Client: A phenylalanine right after three consecutive prolines stands out on my target, the zebrafish UPF0538 protein C2orf76 homolog.

The target sequence is: MMCDRAVLTVRLVRSFEHRNFKPLVFKDVNLDQTVDEFISFVKQDISVRAGLPPPFRKFDYDTLKIIHQAHGAKTNELVMSLEDDEKLILREGCRLRACGVANETELAFFKMTDYIKFKADPHSEW

My starting minibinder is: SPEDAEYEALYREMFYGIARDAVKEGRSPEDVIDEIRDEFIDDGEDADSRRHFRIFKKVFRQLMRELAQ

Backbone model:
Amino acid sequence: MMCDRAVLTVRLVRSFEHRNFKPLVFKDVNLDQTVDEFISFVKQDISVRAGLPPPFRKFDYDTLKIIHQAHGAKTNELVMSLEDDEKLILREGCRLRACGVANETELAFFKMTDYIKFKADPHSEW
Amino acid sequence: SPEDAEYEALYREMFYGIARDAVKEGRSPEDVIDEIRDEFIDDGEDADSRRHFRIFKKVFRQLMRELAQ
């Protein structure tokens, strides 16, 4: 069984309101794994990742959303639509490839309840 | 230590918005720090997590004082 290996950027979103985020690069990602398997892998990596401060390590991220297939131009900005959740949020039970994830895809990783609150009152610089 | 200075800069940037909002709301630094504690410390805490919490508290208190002026 031949699996395409991808490079993905996962932007940890600690806070939407205060723009606390940190990009992580994952290499050799199997796009035929499920969203649940990938989330578990990312959480395990975060828990032991050198140089990741405790607030980013200990935060309970639960949701992945596609930001861009290709990174825009500004590496220090989170460019994520607050729309198209049905299309862009990765569904449990879906395989990454089937959810639209490809090589060099960027994903936001966040807590859904924080996202819902932010969408209801987006007074940040978004 | 030089390593502590790096984390001081990180936490200053990371918690700037929270500190600003806390000052606007008239909250004490200690009350906000108590709410944030669990982001650093849990039942399985280790020396590294305690070190980071100390660095954070120092920076956060300083930041709130500066923003209150």

Consultant: Every structure and outcome we discuss is a computed prediction, with no experimental measurement behind it. The starting binder has three helices and no reliably placed position on the target. It is the current lead until a variant improves on it.

Client: What about E to Y at position 6 and E to N at position 13, both in the binder's first helix?

Consultant: Predicted binding is about the same. Two acids give way to an aromatic ring and a small amide, but the binder's placement remains uncertain, so neither can be assigned a contact.

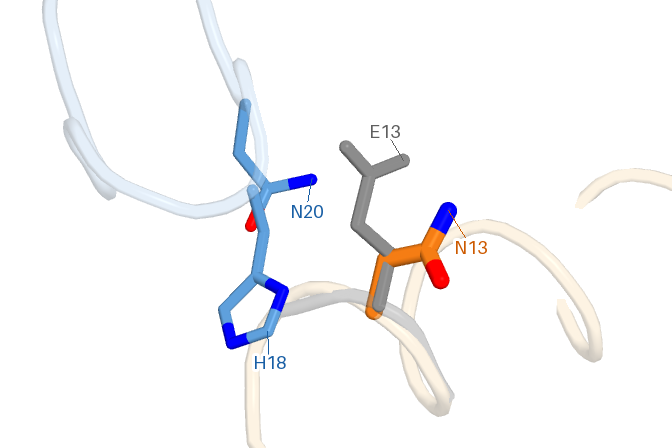
E to N at position 13 near target H18 and N20, with the old binder overlaid on the new pose, the old side chain gray, the new one orange and target residues blue. These views use one predicted model apiece and draw its polar contacts as dashes; the description keeps to bonds found in a majority of the models.

Client: And E to D at position 39 in the second helix, with G to P at position 44 and E to D at position 45 in the following loop?

Consultant: Expected binding stays level. Where no contact could be assigned before, binder D39 now forms a salt bridge with target R14. The loop residues make no lasting contact, and the starting design remains the current lead.

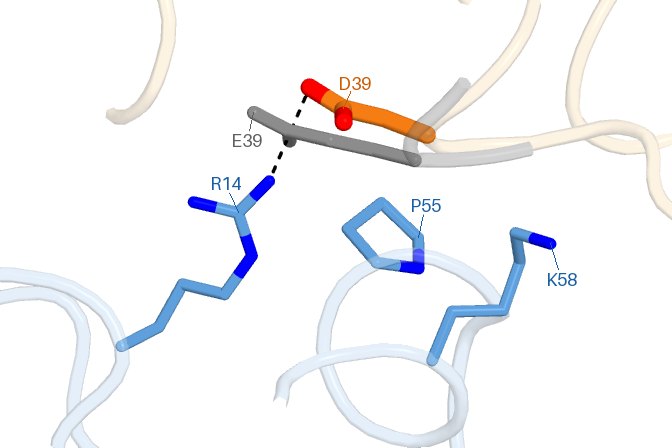
E to D at position 39, with target R14, P55 and K58.

Client: What if it is only E to D at position 39 and G to P at position 44?

Consultant: Again, predicted binding is essentially unchanged. Binder D39 pairs with target R14, and P44 has no steady partner. The choice of acid at position 45 seems to matter little here.

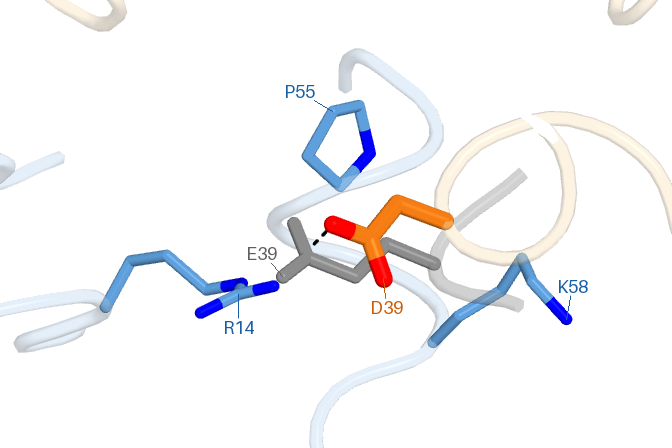
E to D at position 39, beside target R14, P55 and K58.

Client: Take L to V at position 10, D to H at position 21, F to A at position 40 and S to W at position 49.

Consultant: That variant is predicted to bind worse. The replacements span all three helices, and neither version docks convincingly. Shrinking binder L10 and F40 removes hydrophobic surface, which might matter, but no single replacement can be blamed.

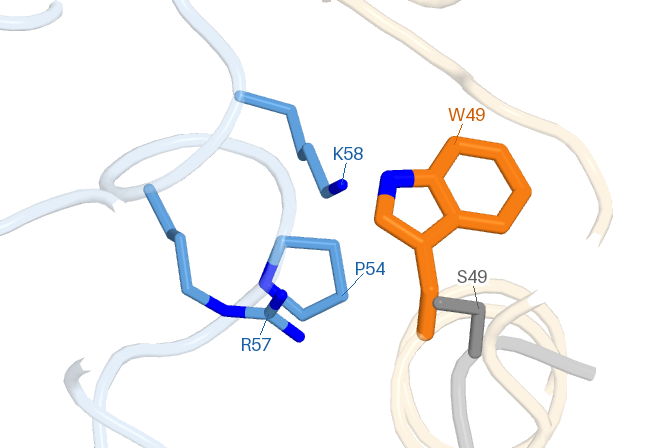
S to W at position 49, with target P54, R57 and K58.

Client: How about Y to A at position 11, G to R at position 17, E to F at position 39 and F to I at position 40?

Consultant: The prediction is worse binding. The first helix loses a ring and gains a positive charge, while the second loses an acid and has its ring shifted by one position. With no dependable pose, the contacts cannot explain the drop.

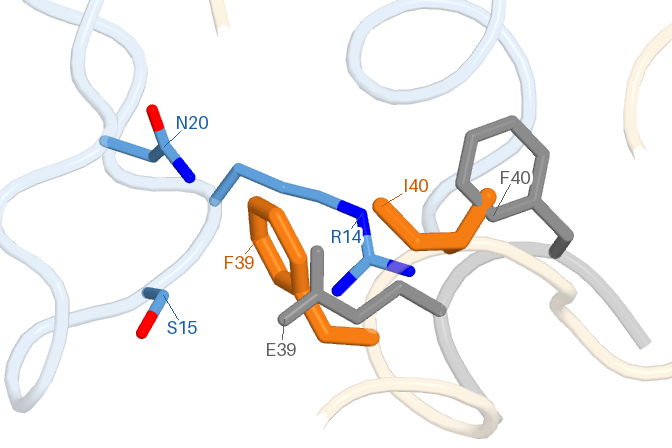
E to F at position 39 and F to I at position 40 near target R14, S15 and N20, with the old binder overlaid on the new pose.

Client: What of E to K at position 25, P to V at position 29 and M to R at position 64, one in each helix?

Consultant: This is predicted to bind worse than the current lead. Its placement is still unresolved. The added positive charge or a disturbed helical bundle could be responsible, though both are guesses.

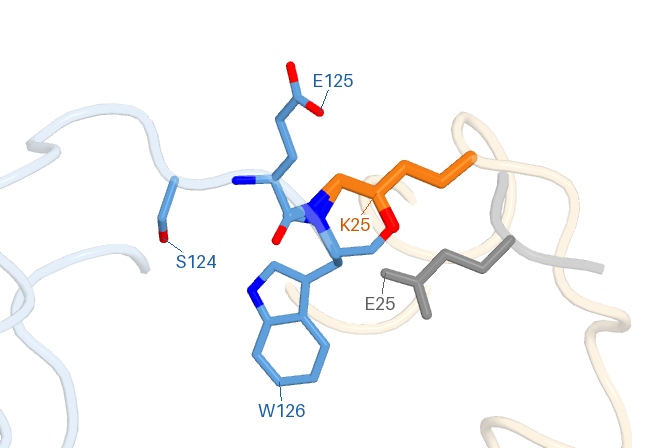
E to K at position 25, with target S124, E125 and W126.

Client: And P to G at position 2, where the first helix begins, with G to P at position 44?

Consultant: No real change in binding is predicted. Glycine tends to loosen a backbone and proline to stiffen it, but this exchange leaves the binder without a defined place on the target.

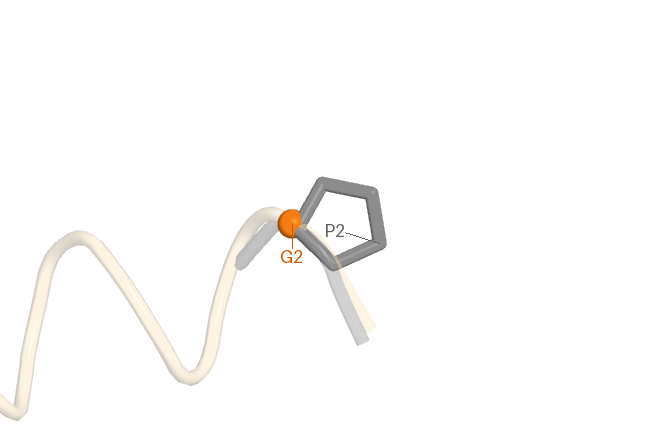
P to G at position 2, with the old binder overlaid on the new pose and no target residue near enough to draw.

Client: What happens with Y to V at position 11, F to W at position 15, G to E at position 17 and I to Y at position 18?

Consultant: The variant is predicted to bind worse, so the starting design stays the current lead. All four replacements sit in the binder's first helix, which loses bulk at position 11 and gains it at the other three, along with a negative charge. That may upset how the helix packs, but neither version has a settled position on the target, so no contact accounts for the loss.

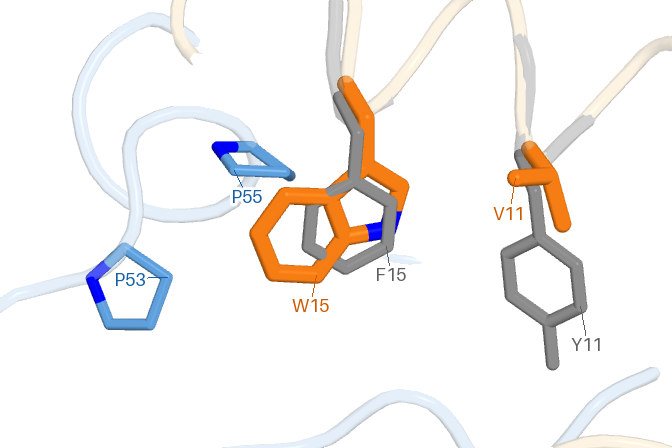
F to W at position 15 and Y to V at position 11 near target P53 and P55, with the old binder overlaid on the new pose.

Client: What about E to D at position 39 with R to L at position 50, in the third helix?

Consultant: This variant is predicted to bind better, and it becomes the current lead. The binder now has a defined pose, with D39 bridging to target R14, while L50 makes no persistent target contact. The same bridge appears in earlier variants without a gain, so it is not enough alone. Leucine may help indirectly, by steadying the helix or removing a positive charge.

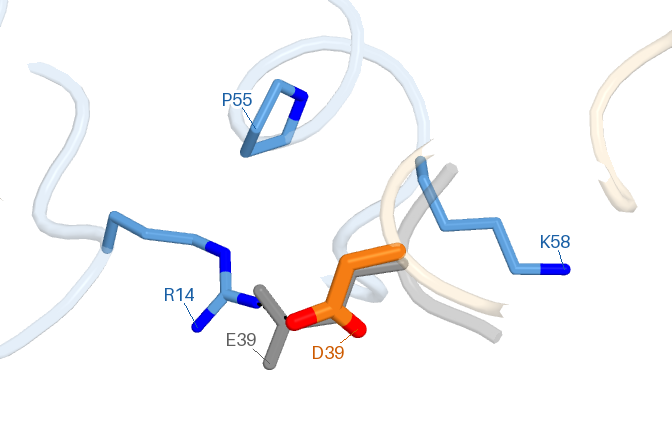
E to D at position 39, shown with target R14, P55 and K58.

Client: From there, what do I to A at position 41 in the loop and S to D at position 49 in the third helix do?

Consultant: They leave predicted binding about where it is. Binder S49 hydrogen-bonds to target R57, whereas D49 forms salt bridges with R57 and K58. A41 grazes target K58, where I41 has no steady contact, and binder I18 settles against target H18.

However, binder D48 loses its bridge to R57, Y7 leaves target P53, and D21 approaches the like-charged target E17 and E125. The gains and losses plausibly cancel, and neither replacement is kept.

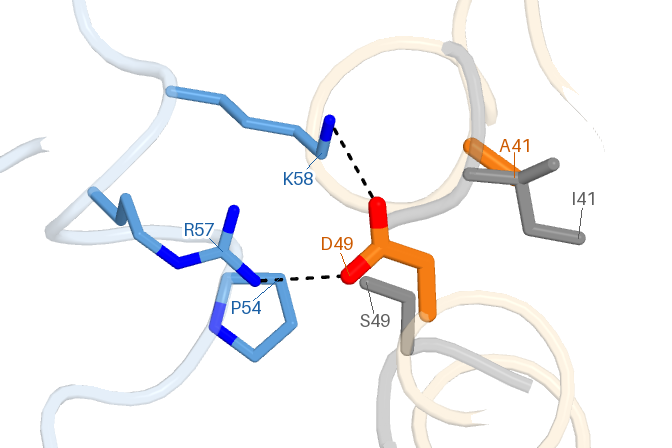
S to D at position 49 and I to A at position 41, with target P54, R57 and K58.

Client: Consider L to W at position 10, Y to I at position 16, D to V at position 39 and F to Y at position 40.

Consultant: Binding is predicted to be far worse, and the defined pose disappears. In the current lead, binder L10 rests on target P53, F40 covers P54 and P55, D39 pairs with R14, and Y16 brushes W126. Valine cannot make that salt bridge, and a bulkier tryptophan or an added hydroxyl may fit the prolines poorly. Their separate effects are unknown.

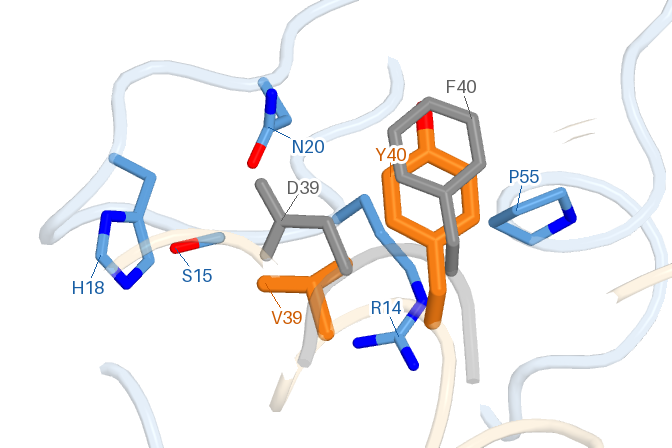
D to V at position 39 and F to Y at position 40 near target R14, S15, H18, N20 and P55, with the old binder overlaid on the new pose.

Client: How about F to Y at position 15 in the first helix, G to P at position 44 and E to D at position 45?

Consultant: Together they are predicted to bind better, and all three carry forward. Binder Y15 lightly touches target P55, whereas F15 has no steady contact, and the loop residues still have no regular partner. Binder I18 gains packing against target H18, although D21 nears the like-charged target E17. These small shifts explain the gain only partly, and the tyrosine cannot take sole credit.

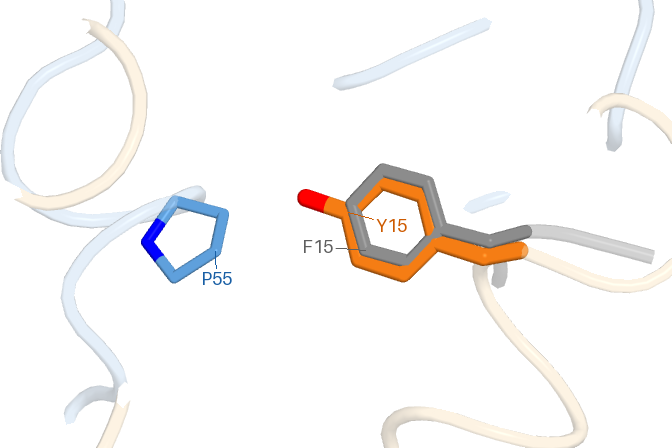
F to Y at position 15, with target P55.

Client: And E to N at position 13, D to S at position 46, V to A at position 59 and Q to E at position 62?

Consultant: This combination is predicted to bind far better and becomes the current lead. Binder E13 only skims target N20, but N13 hydrogen-bonds with target H18, through its own backbone and to the histidine's backbone. A short, neutral amide plausibly suits that target loop. S46 gives up the faint contact of D46 with target R57, while positions 59 and 62, in the third helix, have no lasting contact before or after.

Elsewhere, binder D38 gains a backbone hydrogen bond to target K58, and D21 moves away from target E17, though Y11 loses packing with target P53 and I18 with H18. N13 brings no gain alongside Y6 in the starting design, so any benefit probably depends on its surroundings.

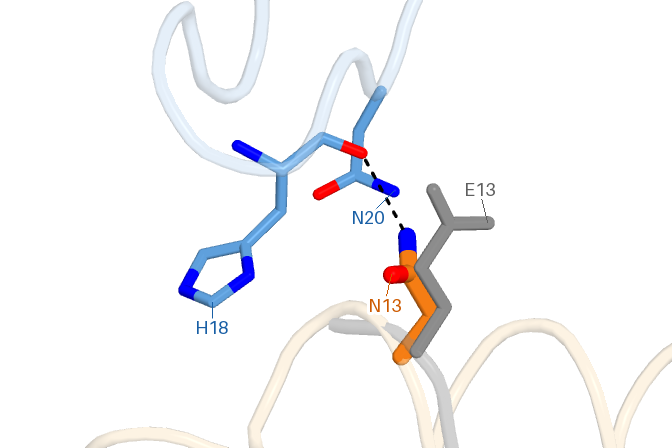
E to N at position 13 beside target H18 and N20, with the old binder overlaid on the new pose.

Client: What about N to Q at position 13, G to H at position 17 and H to Y at position 52?

Consultant: That variant is predicted to bind far worse, and it no longer docks reliably. In the current lead, binder N13 bonds to target H18, G17 just reaches that histidine, and H52 in the third helix lies against target P53 and P54. Every replacement is larger, so crowding is a reasonable inference, though the culprit is unclear.

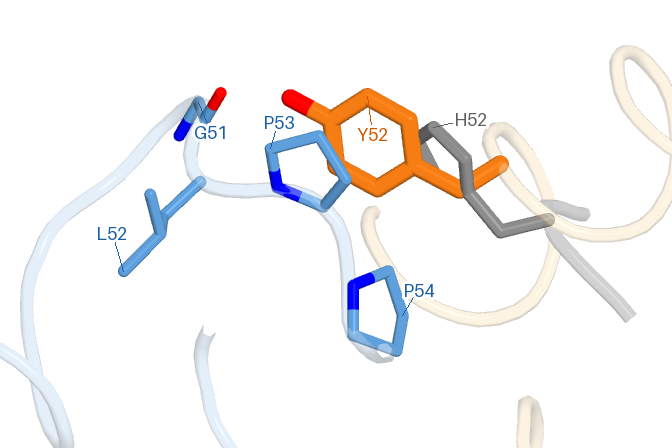
H to Y at position 52, with target G51, L52, P53 and P54.

Client: Which design is best overall?

Consultant: The current lead, which carries N13, Y15, D39, P44, D45, S46, L50, A59 and E62. It is predicted to bind far better than the start, with moderate confidence in the modelled interface.

Its sequence is: SPEDAEYEALYRNMYYGIARDAVKEGRSPEDVIDEIRDDFIDDPDSADSLRHFRIFKKAFRELMRELAQ

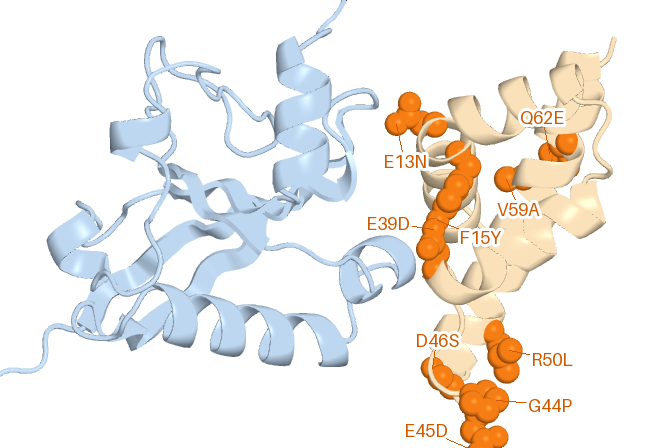
The whole final complex, with the target pale blue, the binder pale orange and side chains that differ from the start as orange spheres.

Client: So what does this target want from a binder?

Consultant: The predictions favor hydrophobic and ring-shaped side chains over the target's prolines and phenylalanine. Binder Y7 meets P53, L10 meets P53 and F56, and Y11 meets P55. Binder M14 spans R14, N20, P55 and F56, while F40 covers P54 and P55, and H52 covers P53 and P54.

Around that patch, they favor acids facing the target's basic residues: binder D39 with R14, D42 with K58 and D48 with R57. Hydrogen bonds from a short amide at position 13 to target H18, and from the backbone of binder D38 to K58, complete the interface.

They disfavor combinations that enlarge binder positions 13, 17 and 52, or that disturb L10 and F40 while removing the acid at 39, though these warnings come from grouped replacements. An extra salt bridge need not improve predicted binding when existing contacts are lost along with it.